# Fitting an antibody Fv to RraB, side chain by side chain

A lone tryptophan, in a loop just past a helix, marked one side of this site on the ribonuclease E inhibitor RraB from Flavobacteriaceae. The rest of the site spread across strands bearing aromatic and acidic residues. Every structure and outcome here was computed by prediction, and no binding was measured.

Target sequence: MKLIDKSTILEVFEDIRQKGEWDINRELLYGYFFLDENRQKLKTVGDNLKKNGYTFVDIFKAESEENEKAEMYYLHIEKVEIHSVDSLFERNIEFYKVAEKFGINSYDGFDIGDV

Starting Fv: VH: QVQLQQSGAELVKPGASVKLSCKASGYDVTIYKMYWVKQRPGQGLEWIGEIKFSNGETNFNEKFKSKATLTVDKSSSTAYMQLSSLTSEDSAVYYCTRAGFYPYWGQGTLVTVSA VL: DIQMTQSPASLSVSVGETVTITCRASENVYRHLAWYQQKQGKSPQLLVYAVRALLDGVPSRFSGSGSGTQYSLKINSLQSEDFGSYYCQHDFLGPVTFGGGTKLEIK

This is the structural model for those sequences.
């Protein structure tokens, strides 16, 4: 499993900083996505994270142009946070461990939105 | 569940102003910005601007900066958009939509500018 | 500002055909890409968000894909209820922009 590295985080942080419309040093919305074929496993993760202060958005069907053997689903959780490159890197490591702990196919990464 | 309830249709004269409302429920309004979107009959969607409930900060599409004024009433969880100096070009459906990775939409308010 | 270029602007197709609608963003929008369907006289309805997450109730014949600056919505085996207008949207950084729309007409 390939981990999200710091260069990926640096790229999006620099895009945000250079454009100046969102303040990367203030609270922003951080979205996190887990991918698995079993909705119940994803629900268990989502319910667990909800108890730890995350918003459980929902579980959605994931589709692509290429036909896959099994239906895949996204768990979308989110939280308003302040992150540095280092702290978001550590958060991604935490969620790779969550995926492993609950037998989730993958932690699919993060995104950053405005609040 | 998240709901955005918009005010009813408006029939107004050229040169007048109108104030539209969008009442939010089902979430913490201080977390997410409210967007406003315009759609003229038979045409596409245009983003007007955004406002934060927490502090009233706004950003606008340059096209609408002199046309629209956005405000919020945090105690009633209601966002407002005032459109000024109305012309026939302002006849449209206006939507409020909640920001975030998962957008929620109001039902729209029809504004008709007629002499 | 990040521009969304949507194509085609209109398309006439028969029931049962497969349709692909594309949006090109002028810059990377990451997961900030959504697709809407709009029937005449109705508000836009979200079909797909975060590039490929389908909302509950959206038929599995719809799929979203893409990354970076190029994104697609595909409709397999078109049904008569699928005609209408489709819009892509980004909200990575302001101003939020929509694609110009695709009017899907049944031949």

Numbering is sequential along each chain. Each variant was built on the running best and compared with it.

## The tryptophan loop and the strand face

Light-chain Gly94Arg, in CDR-L3, was predicted to weaken binding. The glycine backbone had hydrogen-bonded to target Glu21, whereas the variant could not be placed reliably. Arginine can pair with glutamate, but this loop may have needed glycine's small size or backbone freedom.

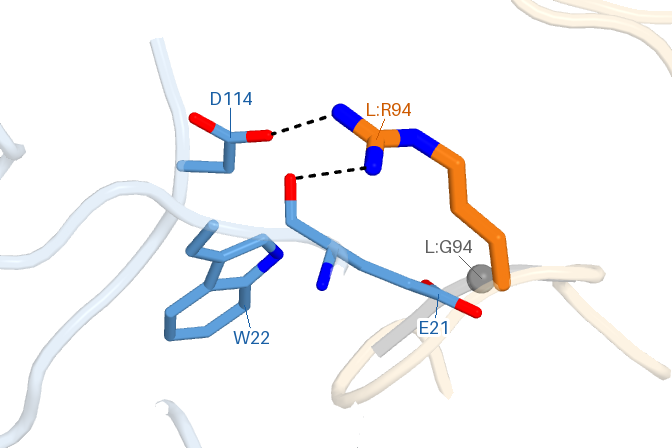
Light-chain Gly94Arg near target Glu21, Trp22 and Asp114, with the old residue gray, the new one orange and the target's residues blue. Throughout, dashed lines are the polar contacts of just the one model drawn; only those that persist from model to model count as bonds in the text.

Heavy-chain Ile31Val and Tyr102Arg, together with light-chain Leu54Val and Leu93Tyr, were predicted to diminish binding. Arg102 lost the tyrosine's packing against target Val57 and Phe60, and Val54 lost a backbone hydrogen bond to target Lys61. Tyr93 stayed against target Lys19 but exchanged Trp22 for Glu21, while position 31 remained peripheral. Lost hydrophobic contact plausibly contributed, though no substitution could be blamed alone.

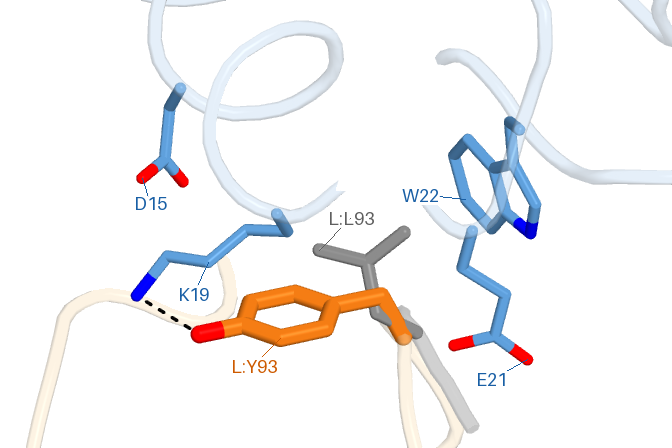
Light-chain Leu93Tyr beside target Lys19, Glu21 and Trp22.

Pairing heavy-chain Ile31Ala with heavy-chain Tyr102Leu was predicted to weaken binding greatly. Ile31, in CDR-H1, had only grazed target Val80 and Val115, while Tyr102, in CDR-H3, had rested on target Val57 and Phe60. No dependable arrangement emerged to show which change mattered.

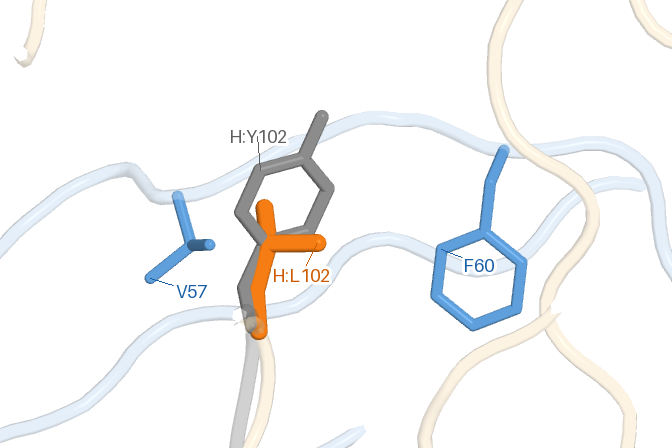
Heavy-chain Tyr102Leu with target Val57 and Phe60.

Predicted binding diminished sharply with light-chain Phe92Asn. This CDR-L3 ring had nestled between target Trp22 and the helix residues Val12, Asp15 and Ile16. The variant's placement was uncertain, but a small polar amide would probably cover that largely hydrophobic patch poorly.

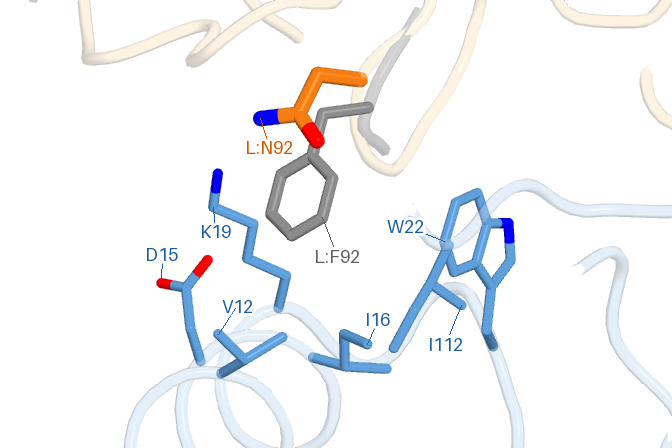
Light-chain Phe92Asn among target Val12, Asp15, Ile16 and Trp22.

Heavy-chain Ile31Val plus light-chain Asp56Arg was predicted to weaken binding severely. Asp56, in CDR-L2, had sat near target Asp58, so reversing its charge might have relieved repulsion, and Val31 merely shortened a peripheral side chain. The complex could not be modelled with confidence, and the old contacts did not explain the loss. The starting design remained the running best.

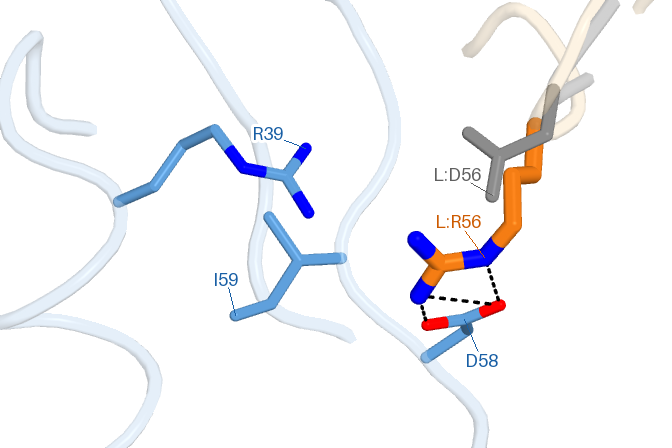
Light-chain Asp56Arg near target Arg39, Asp58 and Ile59.

Light-chain Ala53Ile and Leu93Ala together were predicted to strengthen binding, and both were carried forward. In CDR-L2, Ala53 had reached only target Phe60, whereas isoleucine also met Phe33 and Tyr74. In CDR-L3, Ala93 kept target Lys19 and Trp22 and added Ile16.

Target Glu21 now hydrogen-bonded to heavy-chain Asn59 instead of light-chain Gly94, and heavy-chain Tyr102 lost contact with target Val57. Filling the aromatic cluster while trimming bulk near the helix may have improved the fit, though the two effects were not separated.

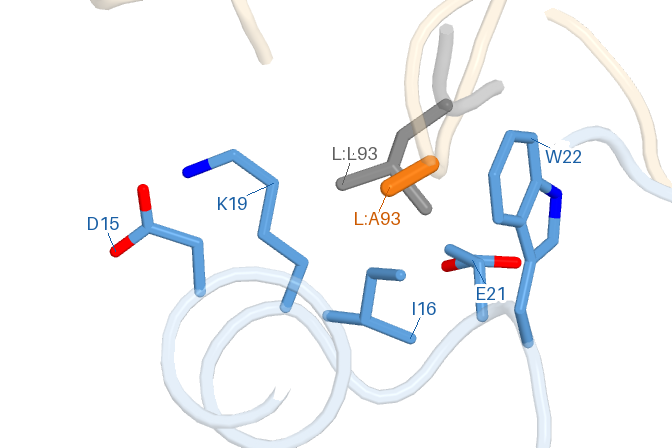
Light-chain Leu93Ala beside target Ile16, Lys19 and Trp22.

## The aromatic contacts and their neighbors

Heavy-chain Lys33His with light-chain Phe92Val was predicted to diminish binding greatly. Lys33 had formed a salt bridge with target Asp114, and Phe92 had spanned the target's helix and Trp22. Histidine is mostly neutral and valine is short, so either could have given up an interaction, but the structure was too uncertain to tell.

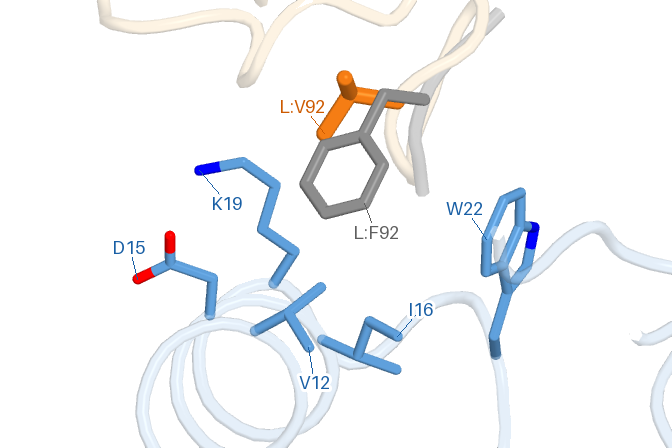
Light-chain Phe92Val, overlaid on the earlier design's pose, with target Val12, Ile16 and Trp22.

A variant combining heavy-chain Tyr32Leu and Phe101Leu with light-chain Tyr49His and Phe92Trp was predicted to bind far more weakly. Leu32 lost the hydrogen bond to target Glu78, and Leu101 no longer reached target Tyr30, Gly31 or Ile112. His49 gave up the tyrosine's hold on target Phe60 and His76. Trp92 still covered the helix patch and hydrogen-bonded to target Asp15, but light-chain Arg31 lost its bonds to target Asp108. The damage appeared to be widely spread.

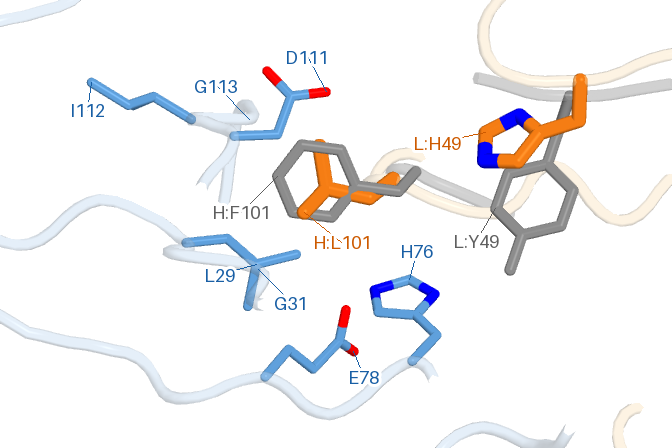
Heavy-chain Phe101Leu and light-chain Tyr49His around target Leu29, Gly31, His76 and Asp111.

Light-chain Tyr49Arg and Ile53Leu were predicted to weaken binding as a pair. The framework tyrosine had packed against target Phe60 and His76 and hydrogen-bonded to the latter, while arginine only brushed them. Leu53 kept target Phe60 and Tyr74 but missed Phe33. Both changes suggested that this aromatic surface was sensitive to side-chain shape.

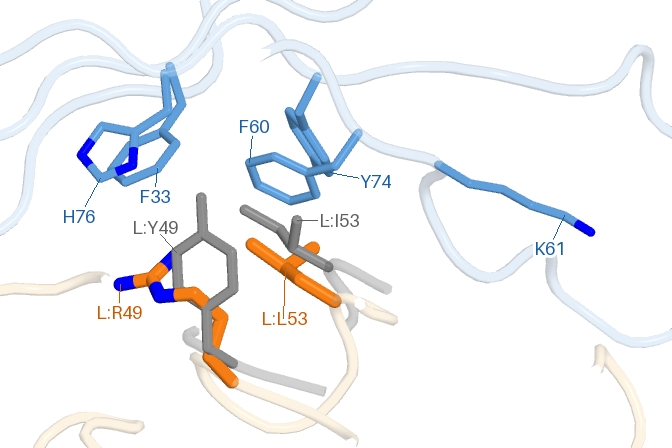
Light-chain Ile53Leu and Tyr49Arg against target Phe33, Phe60, Tyr74 and His76.

On its own, heavy-chain Phe101Trp was predicted to diminish binding steeply. The CDR-H3 phenylalanine had lain over target Gly31 and Gly113, where the absence of side chains lets a ring approach the strands closely. Tryptophan gained a hydrogen bond to target Glu78 but lost Tyr30, Ile112 and Gly113, and heavy-chain Tyr32 came away from target Leu29. The larger ring probably could not seat as well.

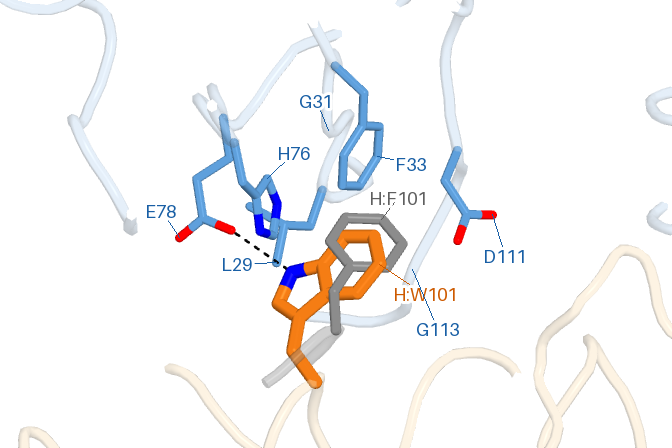
Heavy-chain Phe101Trp over target Leu29, Gly31, His76, Glu78 and Gly113.

Heavy-chain Tyr102Leu alone was predicted to boost binding and joined the running best. Both side chains packed against target Phe60, so the contacts offered no clear reason. The earlier loss with this substitution may therefore have come from its partner, heavy-chain Ile31Ala, or from the different light-chain background.

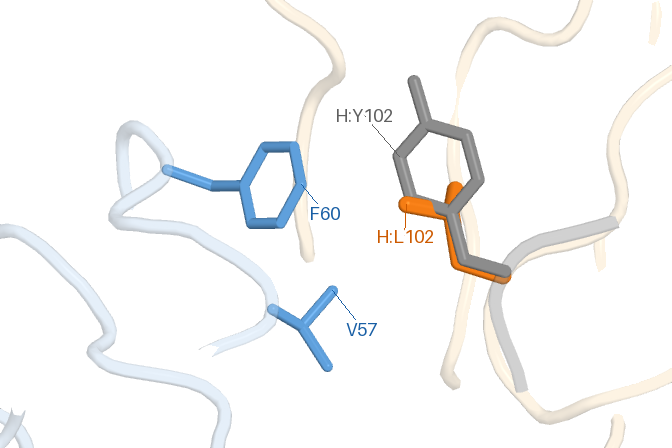
Heavy-chain Tyr102Leu next to target Val57 and Phe60.

With heavy-chain Ile31Leu and light-chain Phe92Arg, predicted binding weakened drastically. Ile31 had made only glancing contact, whereas Phe92 had been lodged against target Val12, Ile16 and Trp22. No trustworthy placement resulted. A charge in that patch seemed the likelier problem, despite nearby target Asp15, although Leu31 could have contributed.

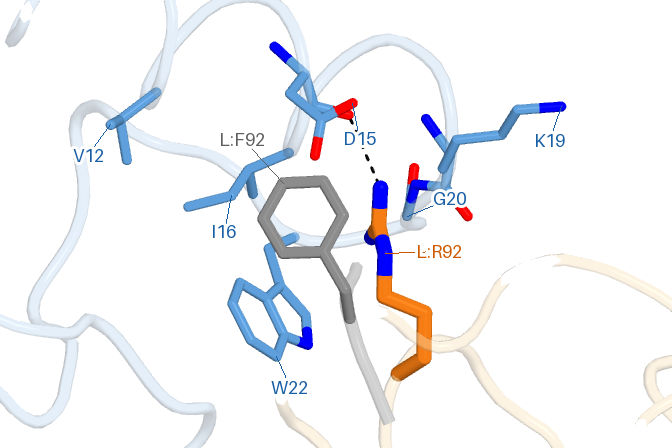
Light-chain Phe92Arg among target Val12, Asp15, Ile16, Lys19 and Trp22.

## The rim and the acidic C-terminal stretch

Heavy-chain Asn55Thr left predicted binding essentially unchanged and was not kept. Neither residue at this CDR-H2 position engaged the target consistently, which fitted the neutral result.

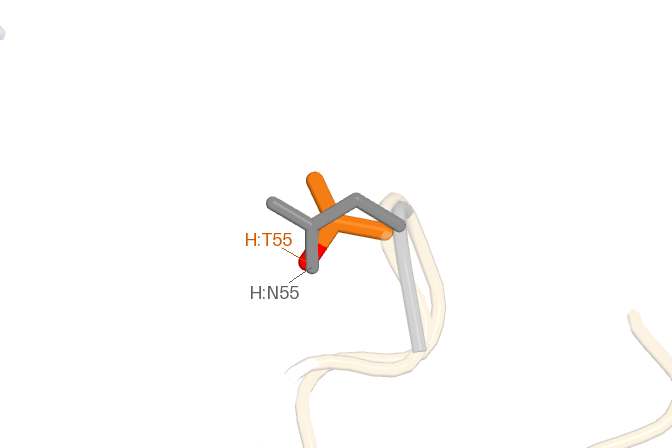
Heavy-chain Asn55Thr, with no target residue close enough to draw.

Heavy-chain Lys33Pro and Glu57Lys, combined with light-chain Leu54Ile and Leu55Val, were predicted to strengthen binding, and all four entered the running best. Pro33 kept packing against target Val115 but surrendered the salt bridge to Asp114, which heavy-chain Lys52 took up. Lys57 made no lasting contact, though its charge may have suited this acidic target at a distance.

Ile54 retained the backbone hydrogen bond to target Lys61 and packed against that residue instead of Glu63, while Val55 only skimmed target Phe60, as leucine had. Light-chain His32 lost a hydrogen bond to target Asp111. The net gain could not be assigned to any one substitution.

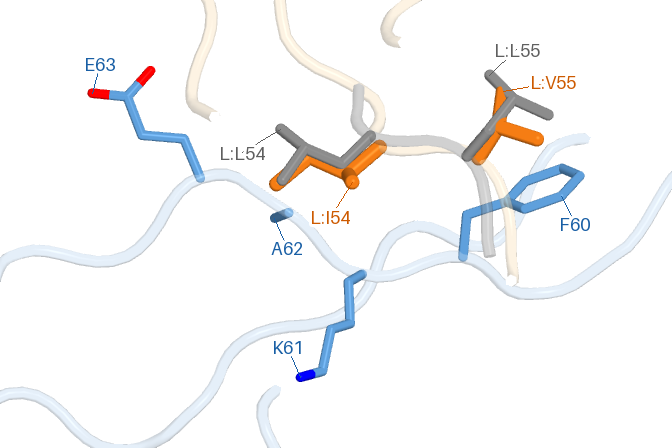
Light-chain Leu54Ile and Leu55Val along target Phe60, Lys61, Ala62 and Glu63.

Light-chain Phe92Ser with Gly94Pro was predicted to diminish binding heavily. Serine removed the ring that had met the target's helix and Trp22, and proline constrained a backbone that had lain near target Glu21. Either could have disrupted CDR-L3, and the variant's position on the target was left unresolved.

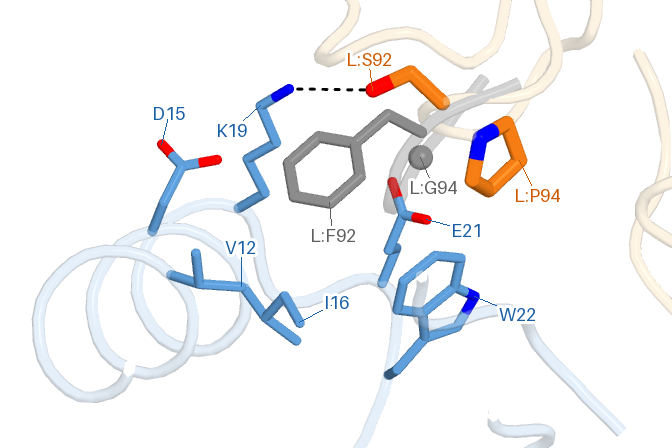
Light-chain Phe92Ser and Gly94Pro near target Val12, Ile16, Glu21 and Trp22.

The single substitution light-chain Arg31Ser, in CDR-L1, was predicted to weaken binding greatly. Arginine had packed against target Phe33 and Asp111, formed a salt bridge with Asp108, and hydrogen-bonded to the backbones of Asp108 and Phe110. Serine maintained none of this, presumably because it lacked both the reach and the charge.

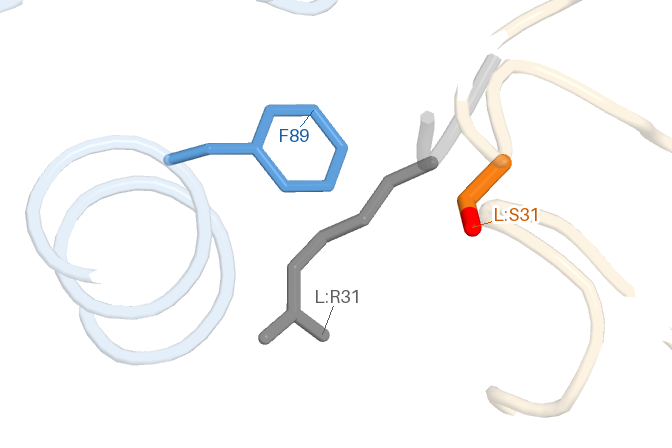
Light-chain Arg31Ser, with the earlier binder overlaid on the new pose and target Phe89 drawn.

## The whole interface

The best design overall carried heavy-chain Lys33Pro, Glu57Lys and Tyr102Leu with light-chain Ala53Ile, Leu54Ile, Leu55Val and Leu93Ala. It was predicted to bind far more strongly than the start, with a confidently modelled interface.

Final Fv: VH: QVQLQQSGAELVKPGASVKLSCKASGYDVTIYPMYWVKQRPGQGLEWIGEIKFSNGKTNFNEKFKSKATLTVDKSSSTAYMQLSSLTSEDSAVYYCTRAGFLPYWGQGTLVTVSA VL: DIQMTQSPASLSVSVGETVTITCRASENVYRHLAWYQQKQGKSPQLLVYAVRIIVDGVPSRFSGSGSGTQYSLKINSLQSEDFGSYYCQHDFAGPVTFGGGTKLEIK

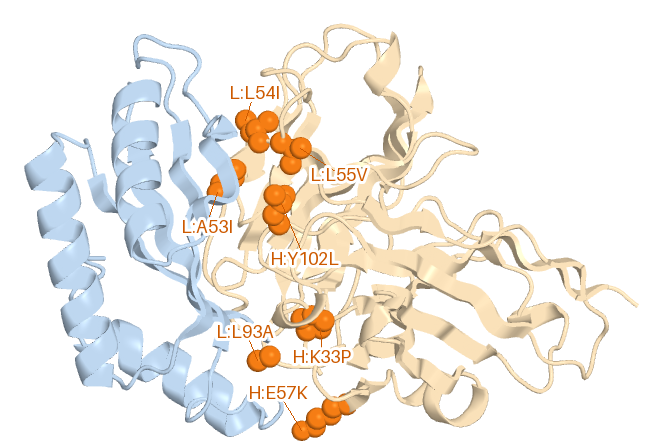
The final complex, with the target pale blue, the binder pale orange and side chains that differ from the start as orange spheres.

The predictions favored three anchors, each supported by a single substitution. Light-chain Phe92 covered the target's helix and Trp22, heavy-chain Phe101 lay over the strand glycines, and light-chain Arg31 reached target Asp108 and the nearby backbone.

On the target's aromatic face around Phe60, they favored leucine at heavy-chain 102 and, less certainly, isoleucine at light-chain 53 and tyrosine at light-chain 49. Combined substitutions also pointed to a small residue at light-chain 93, tyrosine at heavy-chain 32 facing target Glu78, and a lysine within reach of target Asp114.

They disfavored replacing light-chain Phe92 or Gly94, enlarging heavy-chain Phe101, and shortening light-chain Arg31. Variants that placed a new arginine near a target acid also fared poorly, suggesting that complementary charge was no substitute for a side chain that fitted.